Variants of a minibinder against a DUF4154 domain-containing protein

The target is a DUF4154 domain-containing protein from Roseateles.

Target sequence: MRGSRAAVRGRAGWRWRAGCTILLGLLSGQPAMAQSASPEALKAEVVYRLLMFVTWPADRELAGRPLQLCTLGEGRMDSALQSLAGRPIRHLTVDVRPQARADQLAGCHLLYLPTPQPALRPVLADLPVLVVSDVAVMLEQGAMINLQIEDGRIVFDVDLDAARRVGLAISTKLLRLARYVRHQTTSP

Starting binder sequence: ERRRREEELRILIEGFRRFGLLLFPNPDDDEDDEIDDEAILAAMSPQDRRDYLRFKALFRRYFGALAQ

Folding the sequences together gives this model.
């Protein structure tokens, strides 16, 4: 017979019962941080790269202060943008302020604006805050950069006049990648 | 198809995180496409090289029409 040695190896069948225990351990070890591949996650990565091409007034890029990304708390990209916290940009570090209130917007470098906010327009009118959206109509409603994924392509439009009016500079390298750039050349 | 698009998103997102600084527009790249890549590729493991090239191809497709 496989002898008592084979029966002993069969007796070591606790190894397959230990496998059941290992199965229980696997359940307790479920990864809590499965990163999903979503359009929002891709758009957030693109937003981070776009920051490299935008220059704020010098008094907004002071050493020891963060580059502040603000969200309002109800947008589709809010969670994805949170993943940018702690990333380096020039000599600054990205910080994310979720659920920003109107009286906190003066401290923002970027505001994600997924819906029209007429009450915020007067607040933002003179603040050097880059307003970004992923909702198409928002370029007409206060966004300076509108970022979309269309037919497997990343597309963005820029309102250069709006950005310049509040003191933001956008590199021509970024503008060459834009699908559309709003730039008024008429008058004076 | 939808499954192909989801796989492309995964590759792009991972590629941006791992290699994004290497591929985002460089104003000094008015020469042909591959000249600046050889030293970078030589420093990579074979697996990283394959991942980088796959990401670069997708990146160029997603942004290529805009870079013209």
């Amino acid at each position: 017979m496989r002898g008592s040695r084979a029966a002993v190896r069969g007796r070591a069948g606790w190894r397959w019962r230990a496998g059941c225990t290992i199965l229980l351990g696997l359940l307790s070890g479920q990864p809590a941080m499965a990163q999903s591949a979503s359009p929002e996650a891709l758009k957030a990565e693109v937003v981070y790269r776009l920051l490299m091409f935008v220059t704020w007034p010098a008094d907004r890029e002071l050493a020891g202060r963060p580059l502040q990304l603000c969200t309002l708390g109800e947008g589709r990209m809010d969670s994805a943008l949170q993943s940018l916290a702690g990333r380096p940009i020039r000599h600054l570090t990205v910080d994310v302020r979720p659920q920003a209130r109107a009286d906190q917007l003066a401290g923002c470098h970027l505001l994600y604006l997924p819906t029209p906010q007429p009450a915020l327009r007067p607040v933002l009118a003179d603040l050097p805050v880059l307003v970004v959206s992923d909702v198409a109509v928002m370029l007409e409603q206060g966004a300076m950069i509108n970022l979309q994924i269309e037919d497997g392509r990343i597309v963005f439009d820029v309102d250069l006049d709006a950005a310049r009016r509040v003191g933001l500079a956008i590199s021509t390298k970024l503008l060459r990648l834009a699908r559309y750039v709003r730039h008024q050349t008429t008058s004076p | 198809e939808r499954r192909r698009r989801e796989e492309e998103l995964r590759i792009l997102i991972e590629g941006f995180r791992r290699f994004g600084l290497l591929l985002f527009p460089n104003p000094d790249d008015d020469e042909d496409d591959e000249i600046d890549d050889e030293a970078i590729l030589a420093a990579m493991s074979p697996q990283d090289r394959r991942d980088y090239l796959r990401f670069k191809a997708l990146f160029r497709r997603y942004f290529g029409a805009l870079a013209q």

All structures here are computer models, and every effect on binding is predicted from them rather than measured.

How does predicted affinity change with the binder mutation Y62M? It holds steady. Tyr62, in the binder's third helix, lies against the target's Gly152, Arg153 and Ile154, with a backbone hydrogen bond to Ile154. Methionine keeps only the packing against Arg153 and Ile154, which appears to be enough. The starting design remains the incumbent.

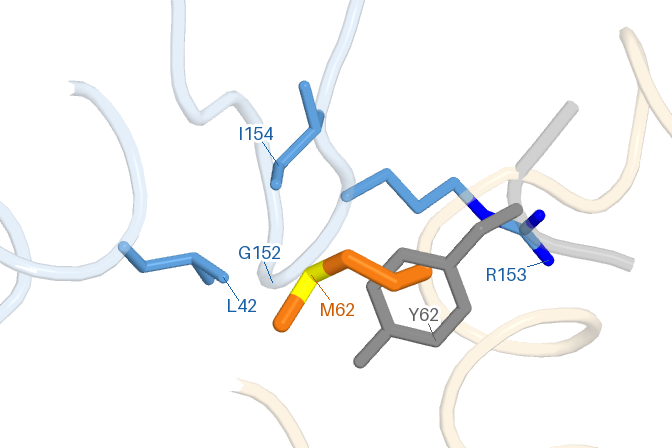
Y62M is shown with the old side chain in gray, the new one in orange, and the target's Leu42, Gly152, Arg153 and Ile154 in blue. Throughout, dashed lines are the polar contacts of just the one model drawn; some don't hold up in repeat predictions, and the text doesn't count them.

Would R17K be a step backward for this binder? No, the prediction is more like standing still. Arg17, in the binder's first helix, forms a salt bridge with the target's Glu45 while sitting near the target's like-charged Arg87. Lysine touches both but loses the salt bridge, at no evident net cost in this design. Arginine stays.

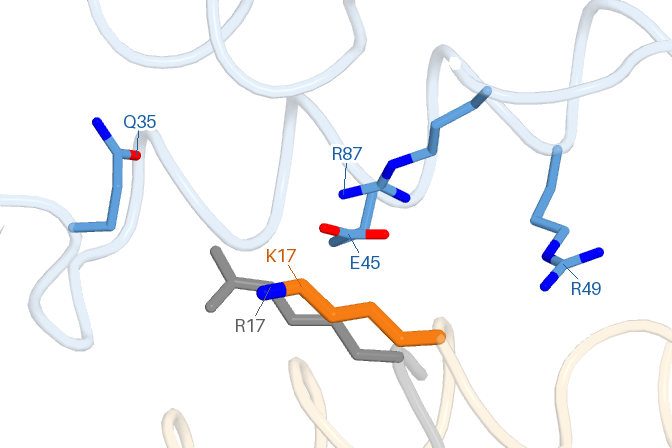
R17K is shown with the target's Glu45, Arg49 and Arg87.

Which word fits the L9F variant's predicted binding, stronger or weaker? Stronger. Leu9, in the binder's first helix, rests on the target's Ala37, Ser38, Pro39 and Leu42. Phenylalanine keeps these neighbors and also reaches the target's Ile149, so the larger ring probably covers this mostly nonpolar patch more fully. This variant becomes the incumbent.

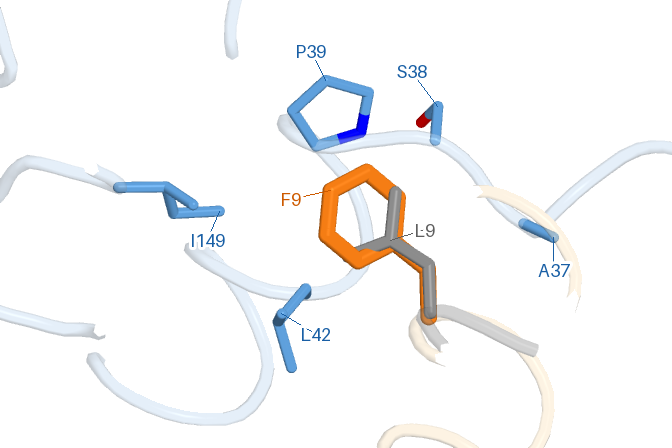
L9F is shown with the target's Ala37, Ser38, Pro39, Leu42 and Ile149.

What happens to predicted affinity with F63Y? It falls sharply. Phe63, in the binder's third helix, sits against the target's Ile154, whereas the tyrosine variant cannot be placed reliably on the target. The added hydroxyl may be unwelcome in nonpolar surroundings, though there is no dependable structure to confirm this. Phenylalanine is retained.

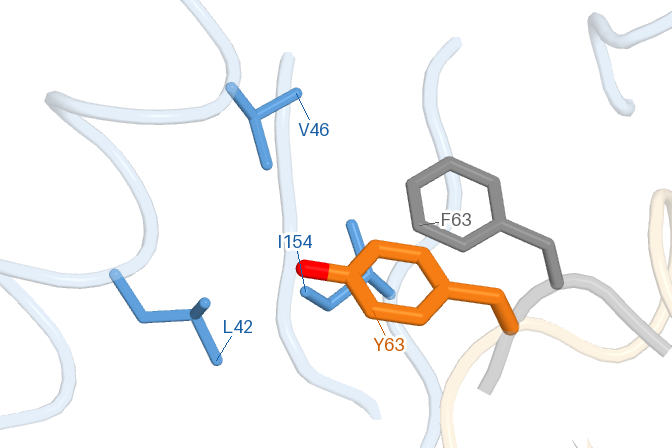
F63Y is shown with the target's Leu42, Val46 and Ile154.

Would I13L set the binder back? Yes, predicted binding worsens greatly. Ile13, in the binder's first helix, fits against the target's Ala37, Ala41, Leu42 and Glu45. With leucine, no trustworthy arrangement of the complex emerges. The two side chains match in size but branch at different carbons, which suggests that shape matters here. Isoleucine stays.

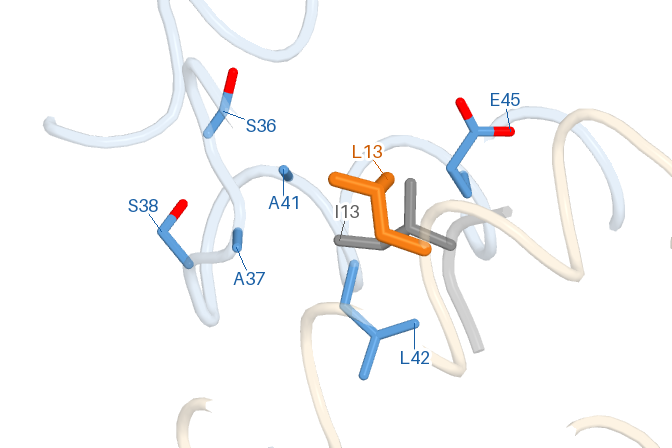
I13L is shown with the target's Ala37, Ala41, Leu42 and Glu45.

Is the D28L variant expected to be a stronger or a weaker binder? Stronger. Asp28, in the binder's loop, only grazes the target's Lys173, while leucine settles against the target's Phe53 and Arg90. The binder shifts, and its Asp33 gains a salt bridge to Lys173, although its Phe24 and Pro25 leave the target's Arg49 and Lys173, respectively. The new hydrophobic contact and charge pair plausibly outweigh those losses. D28L joins L9F in the incumbent.

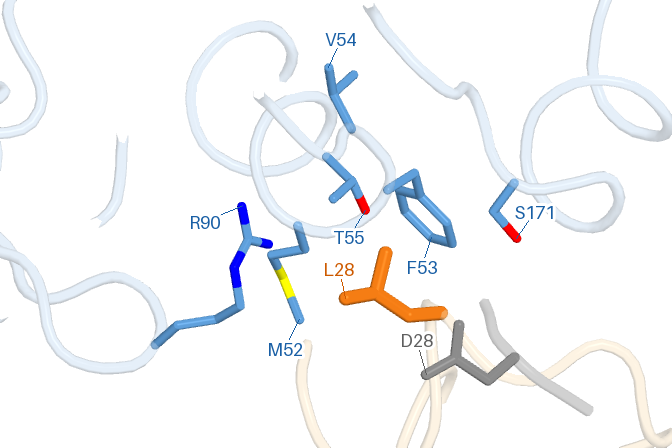
D28L is shown with the target's Met52, Phe53, Arg90 and Ser171.

How does predicted affinity respond to Y62F? It falls. Without its hydroxyl, the binder's ring still meets the target's Gly152 and Ile154, and the backbone hydrogen bond survives, but contact with the target's Arg153 is lost. Methionine kept that contact and was tolerated, albeit in an earlier design, so reaching Arg153 may matter more than being aromatic. Tyrosine is kept.

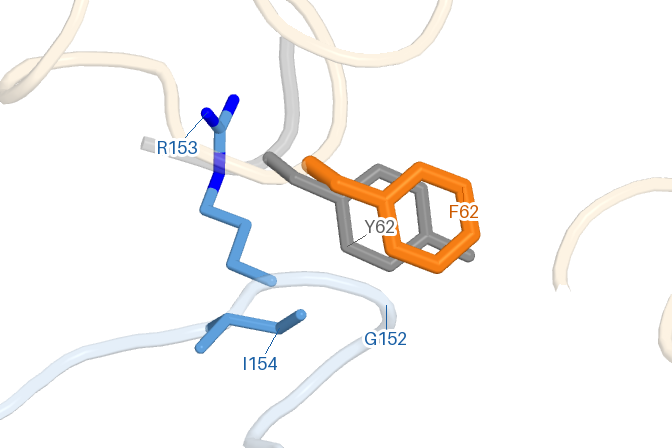
Y62F is shown with the target's Gly152, Arg153 and Ile154.

Would L28A be a step backward? Yes, modelled binding becomes much worse. Alanine has no stable contact where the binder's Leu28 met the target's Phe53 and Arg90. As the binder moves, its Phe24 trades the target's Leu177 for Arg49, and its Asp32 loses a salt bridge to the target's Arg176. Leucine seems to anchor the surrounding loop, and it stays.

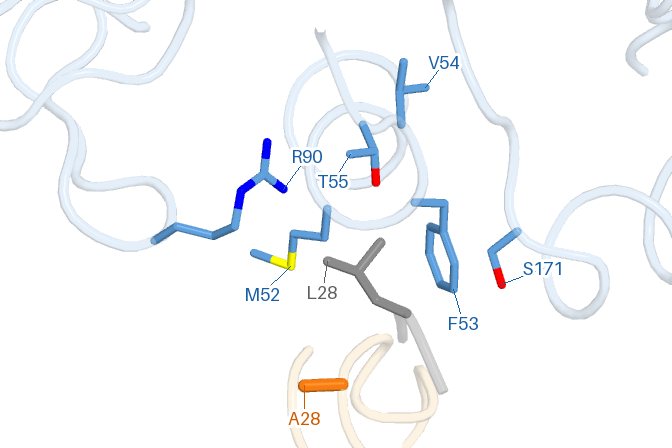
L28A is shown with the target's Met52, Phe53, Arg90 and Ser171.

Does F9Y make predicted binding stronger or weaker? Weaker. Tyrosine still meets the target's Ala37, Ser38, Pro39 and Leu42, but no longer Ile149. The binder also repositions, costing its loop backbone hydrogen bonds to the target's Ser171 and Lys173 and the salt bridge to Arg176. A polar ring tip may suit Ile149 poorly, with effects that spread across the interface. The incumbent keeps Phe9.

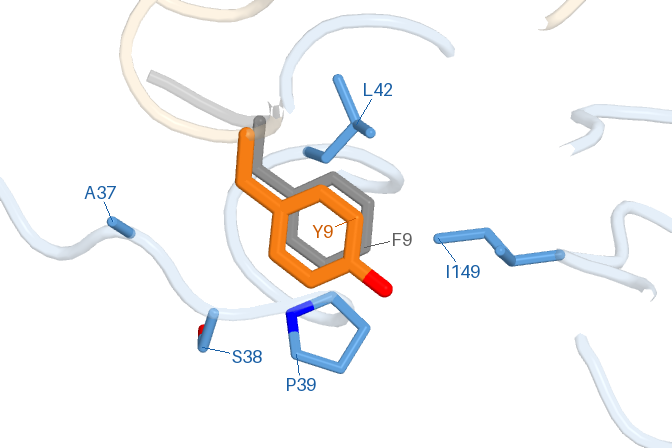
F9Y is shown with the target's Ala37, Ser38, Pro39, Leu42 and Ile149.

What change in predicted affinity results from D33E? It drops. Asp33, in the binder's loop, pairs with the target's Lys173, but glutamate finds no lasting partner despite having the same charge. The binder shifts, bringing its Phe24 onto the target's Arg49 while its Leu28 leaves the target's Phe53, and backbone hydrogen bonds to the target's Ser171 and Lys173 are lost. The extra methylene apparently upsets the loop's fit, and aspartate remains.

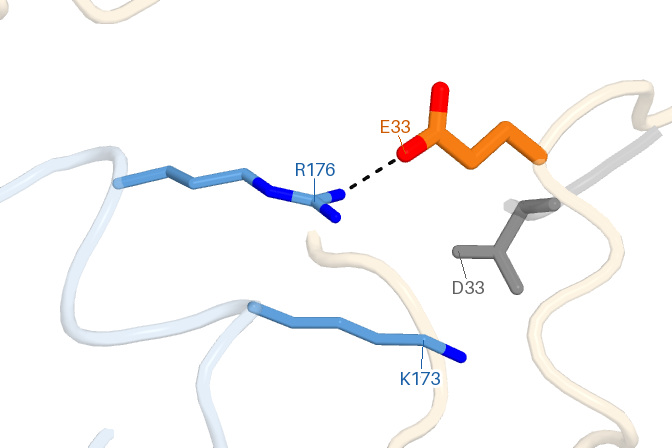
D33E is shown with the target's Lys173 and Arg176.

Would the binder lose ground with R5N? No, it is predicted to stay about where it is. Arg5, in the binder's first helix, only brushes the target's Gly152, and asparagine makes no consistent contact. Although the binder's placement changes, this peripheral side chain seems to contribute little. The mutation is not carried forward.

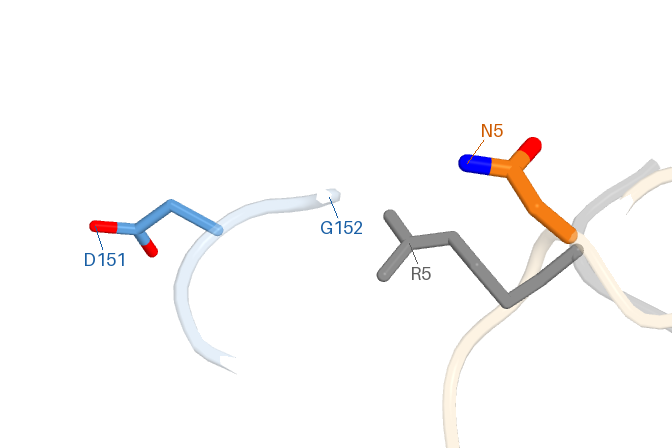
R5N is shown with the target's Asp151 and Gly152.

Which describes the F16L variant's computed binding, stronger or weaker? Neither; it is about equal. Phe16, in the binder's first helix, lies across the target's Leu42, Val46 and Arg49. Leucine, in a shifted complex, leans on the target's Glu45 instead, while the backbone hydrogen bond to Arg49 persists. The contacts do not explain why losing the ring's packing costs so little. The incumbent is unchanged.

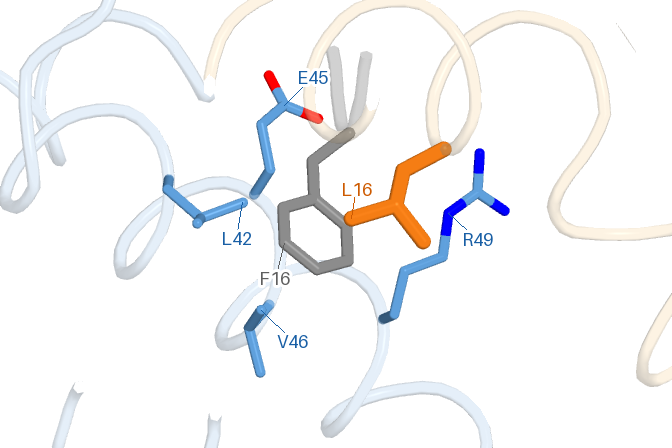
F16L is shown with the target's Leu42, Glu45, Val46 and Arg49.

What does L28V do to predicted affinity? It lowers it. Valine fails to maintain leucine's contacts with the target's Phe53 and Arg90, and the binder moves. Taken with the alanine variant, this suggests that the loop position needs reach as well as hydrophobicity. The binder keeps Leu28.

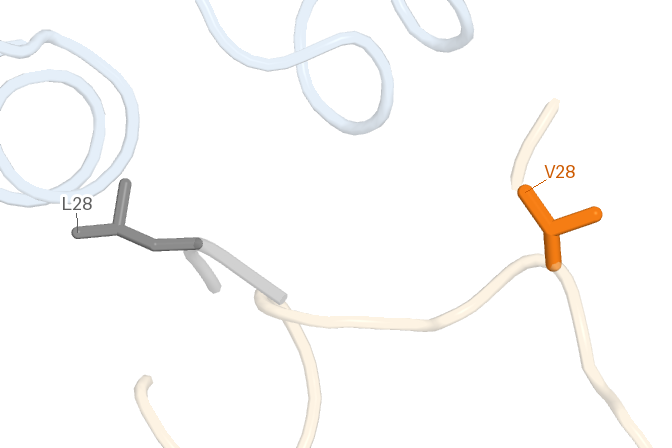
L28V is shown with the old binder laid onto the new pose and no target residue near enough to draw.

Would R17K be a step backward for the present incumbent? Yes, predicted binding worsens. Lysine again touches the target's Glu45 without arginine's salt bridge and remains near the target's positive Arg87, and this time the binder shifts. The same mutation was neutral in the starting design, so its cost appears to depend on the rest of the interface. Arginine stays.

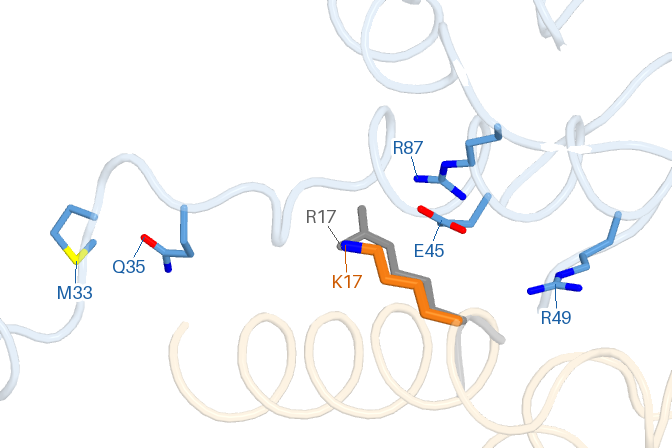
R17K is shown with the target's Gln35, Glu45, Arg49 and Arg87.

Is modelled binding stronger or weaker with R17Q? Neither; it is much the same. Glutamine replaces the salt bridge to the target's Glu45 with a hydrogen bond and removes the like charge beside the target's Arg87. The binder's Arg10 and Leu66 also pick up contacts with the target's Ala37 and Arg179, respectively. A neutral polar partner for Glu45 seems adequate, but the incumbent retains Arg17.

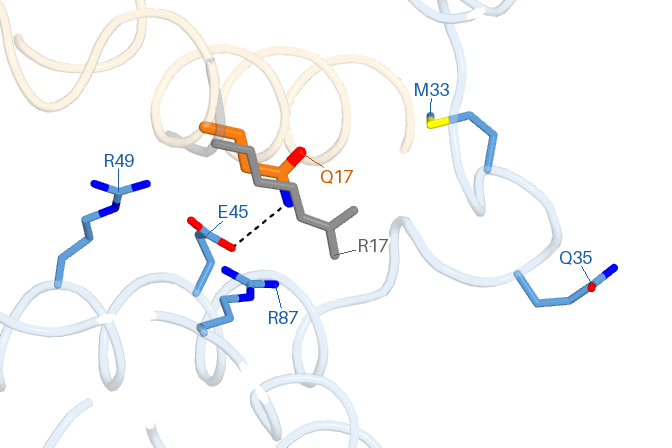
R17Q is shown with the target's Gln35, Glu45, Arg49 and Arg87.

How does predicted affinity change with L21G? It rises. Leu21, in the binder's first helix, rests on the target's Met52, whereas glycine makes only glancing contact with the target's Arg49. These contacts do not account for the gain. Less bulk or a more flexible backbone might help the following loop settle. L21G joins L9F and D28L in the incumbent.

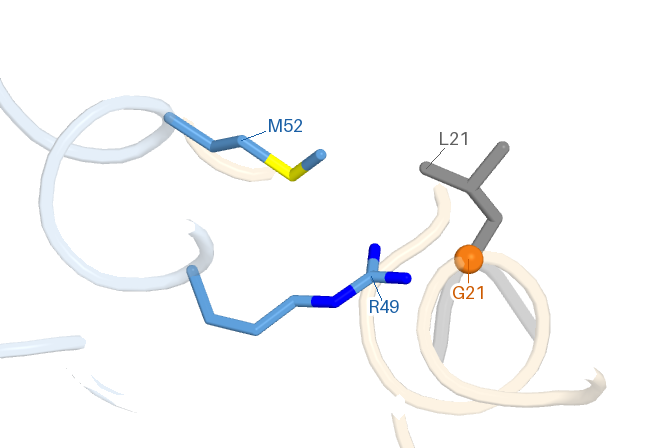
L21G is shown with the target's Arg49 and Met52.

Would F16L set this new incumbent back? No, the prediction amounts to standing still. Leucine keeps the contact with the target's Glu45 and the backbone hydrogen bond to the target's Arg49, while giving up the ring's packing against Leu42, Val46 and Arg49. The ring thus appears dispensable in both designs where it is replaced, but with no gain, the binder keeps Phe16.

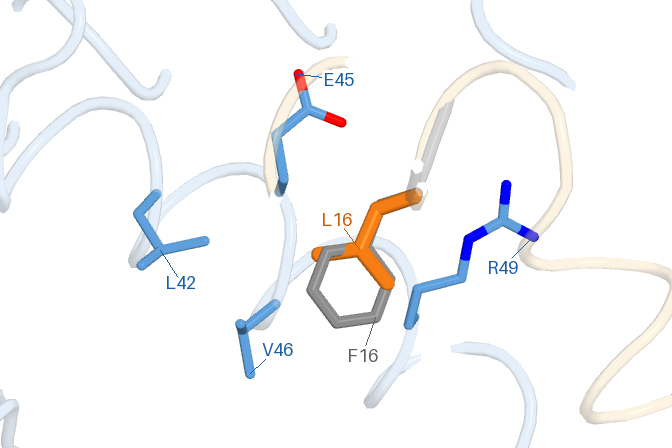
F16L is shown with the target's Leu42, Glu45, Val46 and Arg49.

The best design overall carries L9F, L21G and D28L. Its predicted binding is far better than the starting design's, and its interface is modelled with confidence.

Final binder sequence: ERRRREEEFRILIEGFRRFGGLLFPNPLDDEDDEIDDEAILAAMSPQDRRDYLRFKALFRRYFGALAQ

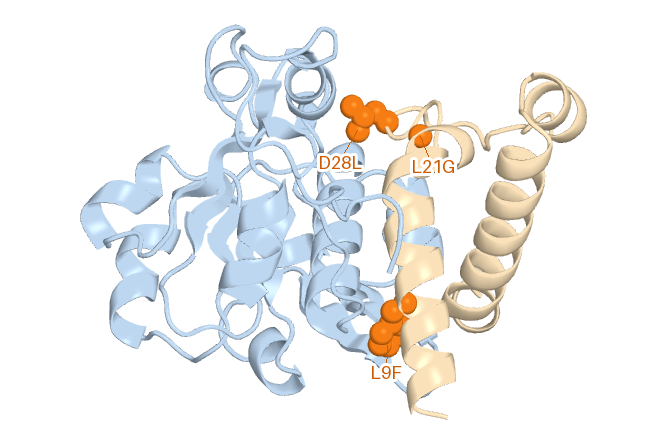
The whole final complex is shown with the target in pale blue, the binder in pale orange, and the changes L9F, L21G and D28L as orange spheres.

The predictions favor a binder whose first helix brings well-fitted nonpolar side chains to the surface around the target's Leu42: phenylalanine at position 9 to reach the target's Ile149, and isoleucine rather than leucine at 13. Binder position 16 accepts phenylalanine or leucine. At 17, arginine or glutamine can partner the target's Glu45, while lysine is less dependable, and at 21 glycine is preferred to leucine.

In the binder's loop, the predictions favor leucine at 28 against the target's Phe53 and Arg90, and aspartate at 33 for the target's Lys173. The binder's Asp32 also pairs with the target's Arg176, though no variant tests it directly. In the third helix, tyrosine or methionine at 62 and phenylalanine at 63 suit the target strand around Arg153 and Ile154. The changes to avoid are hydroxyls on the rings at 9 and 63, shorter side chains at 28, glutamate at 33 and phenylalanine at 62, all of which look conservative yet weaken predicted binding.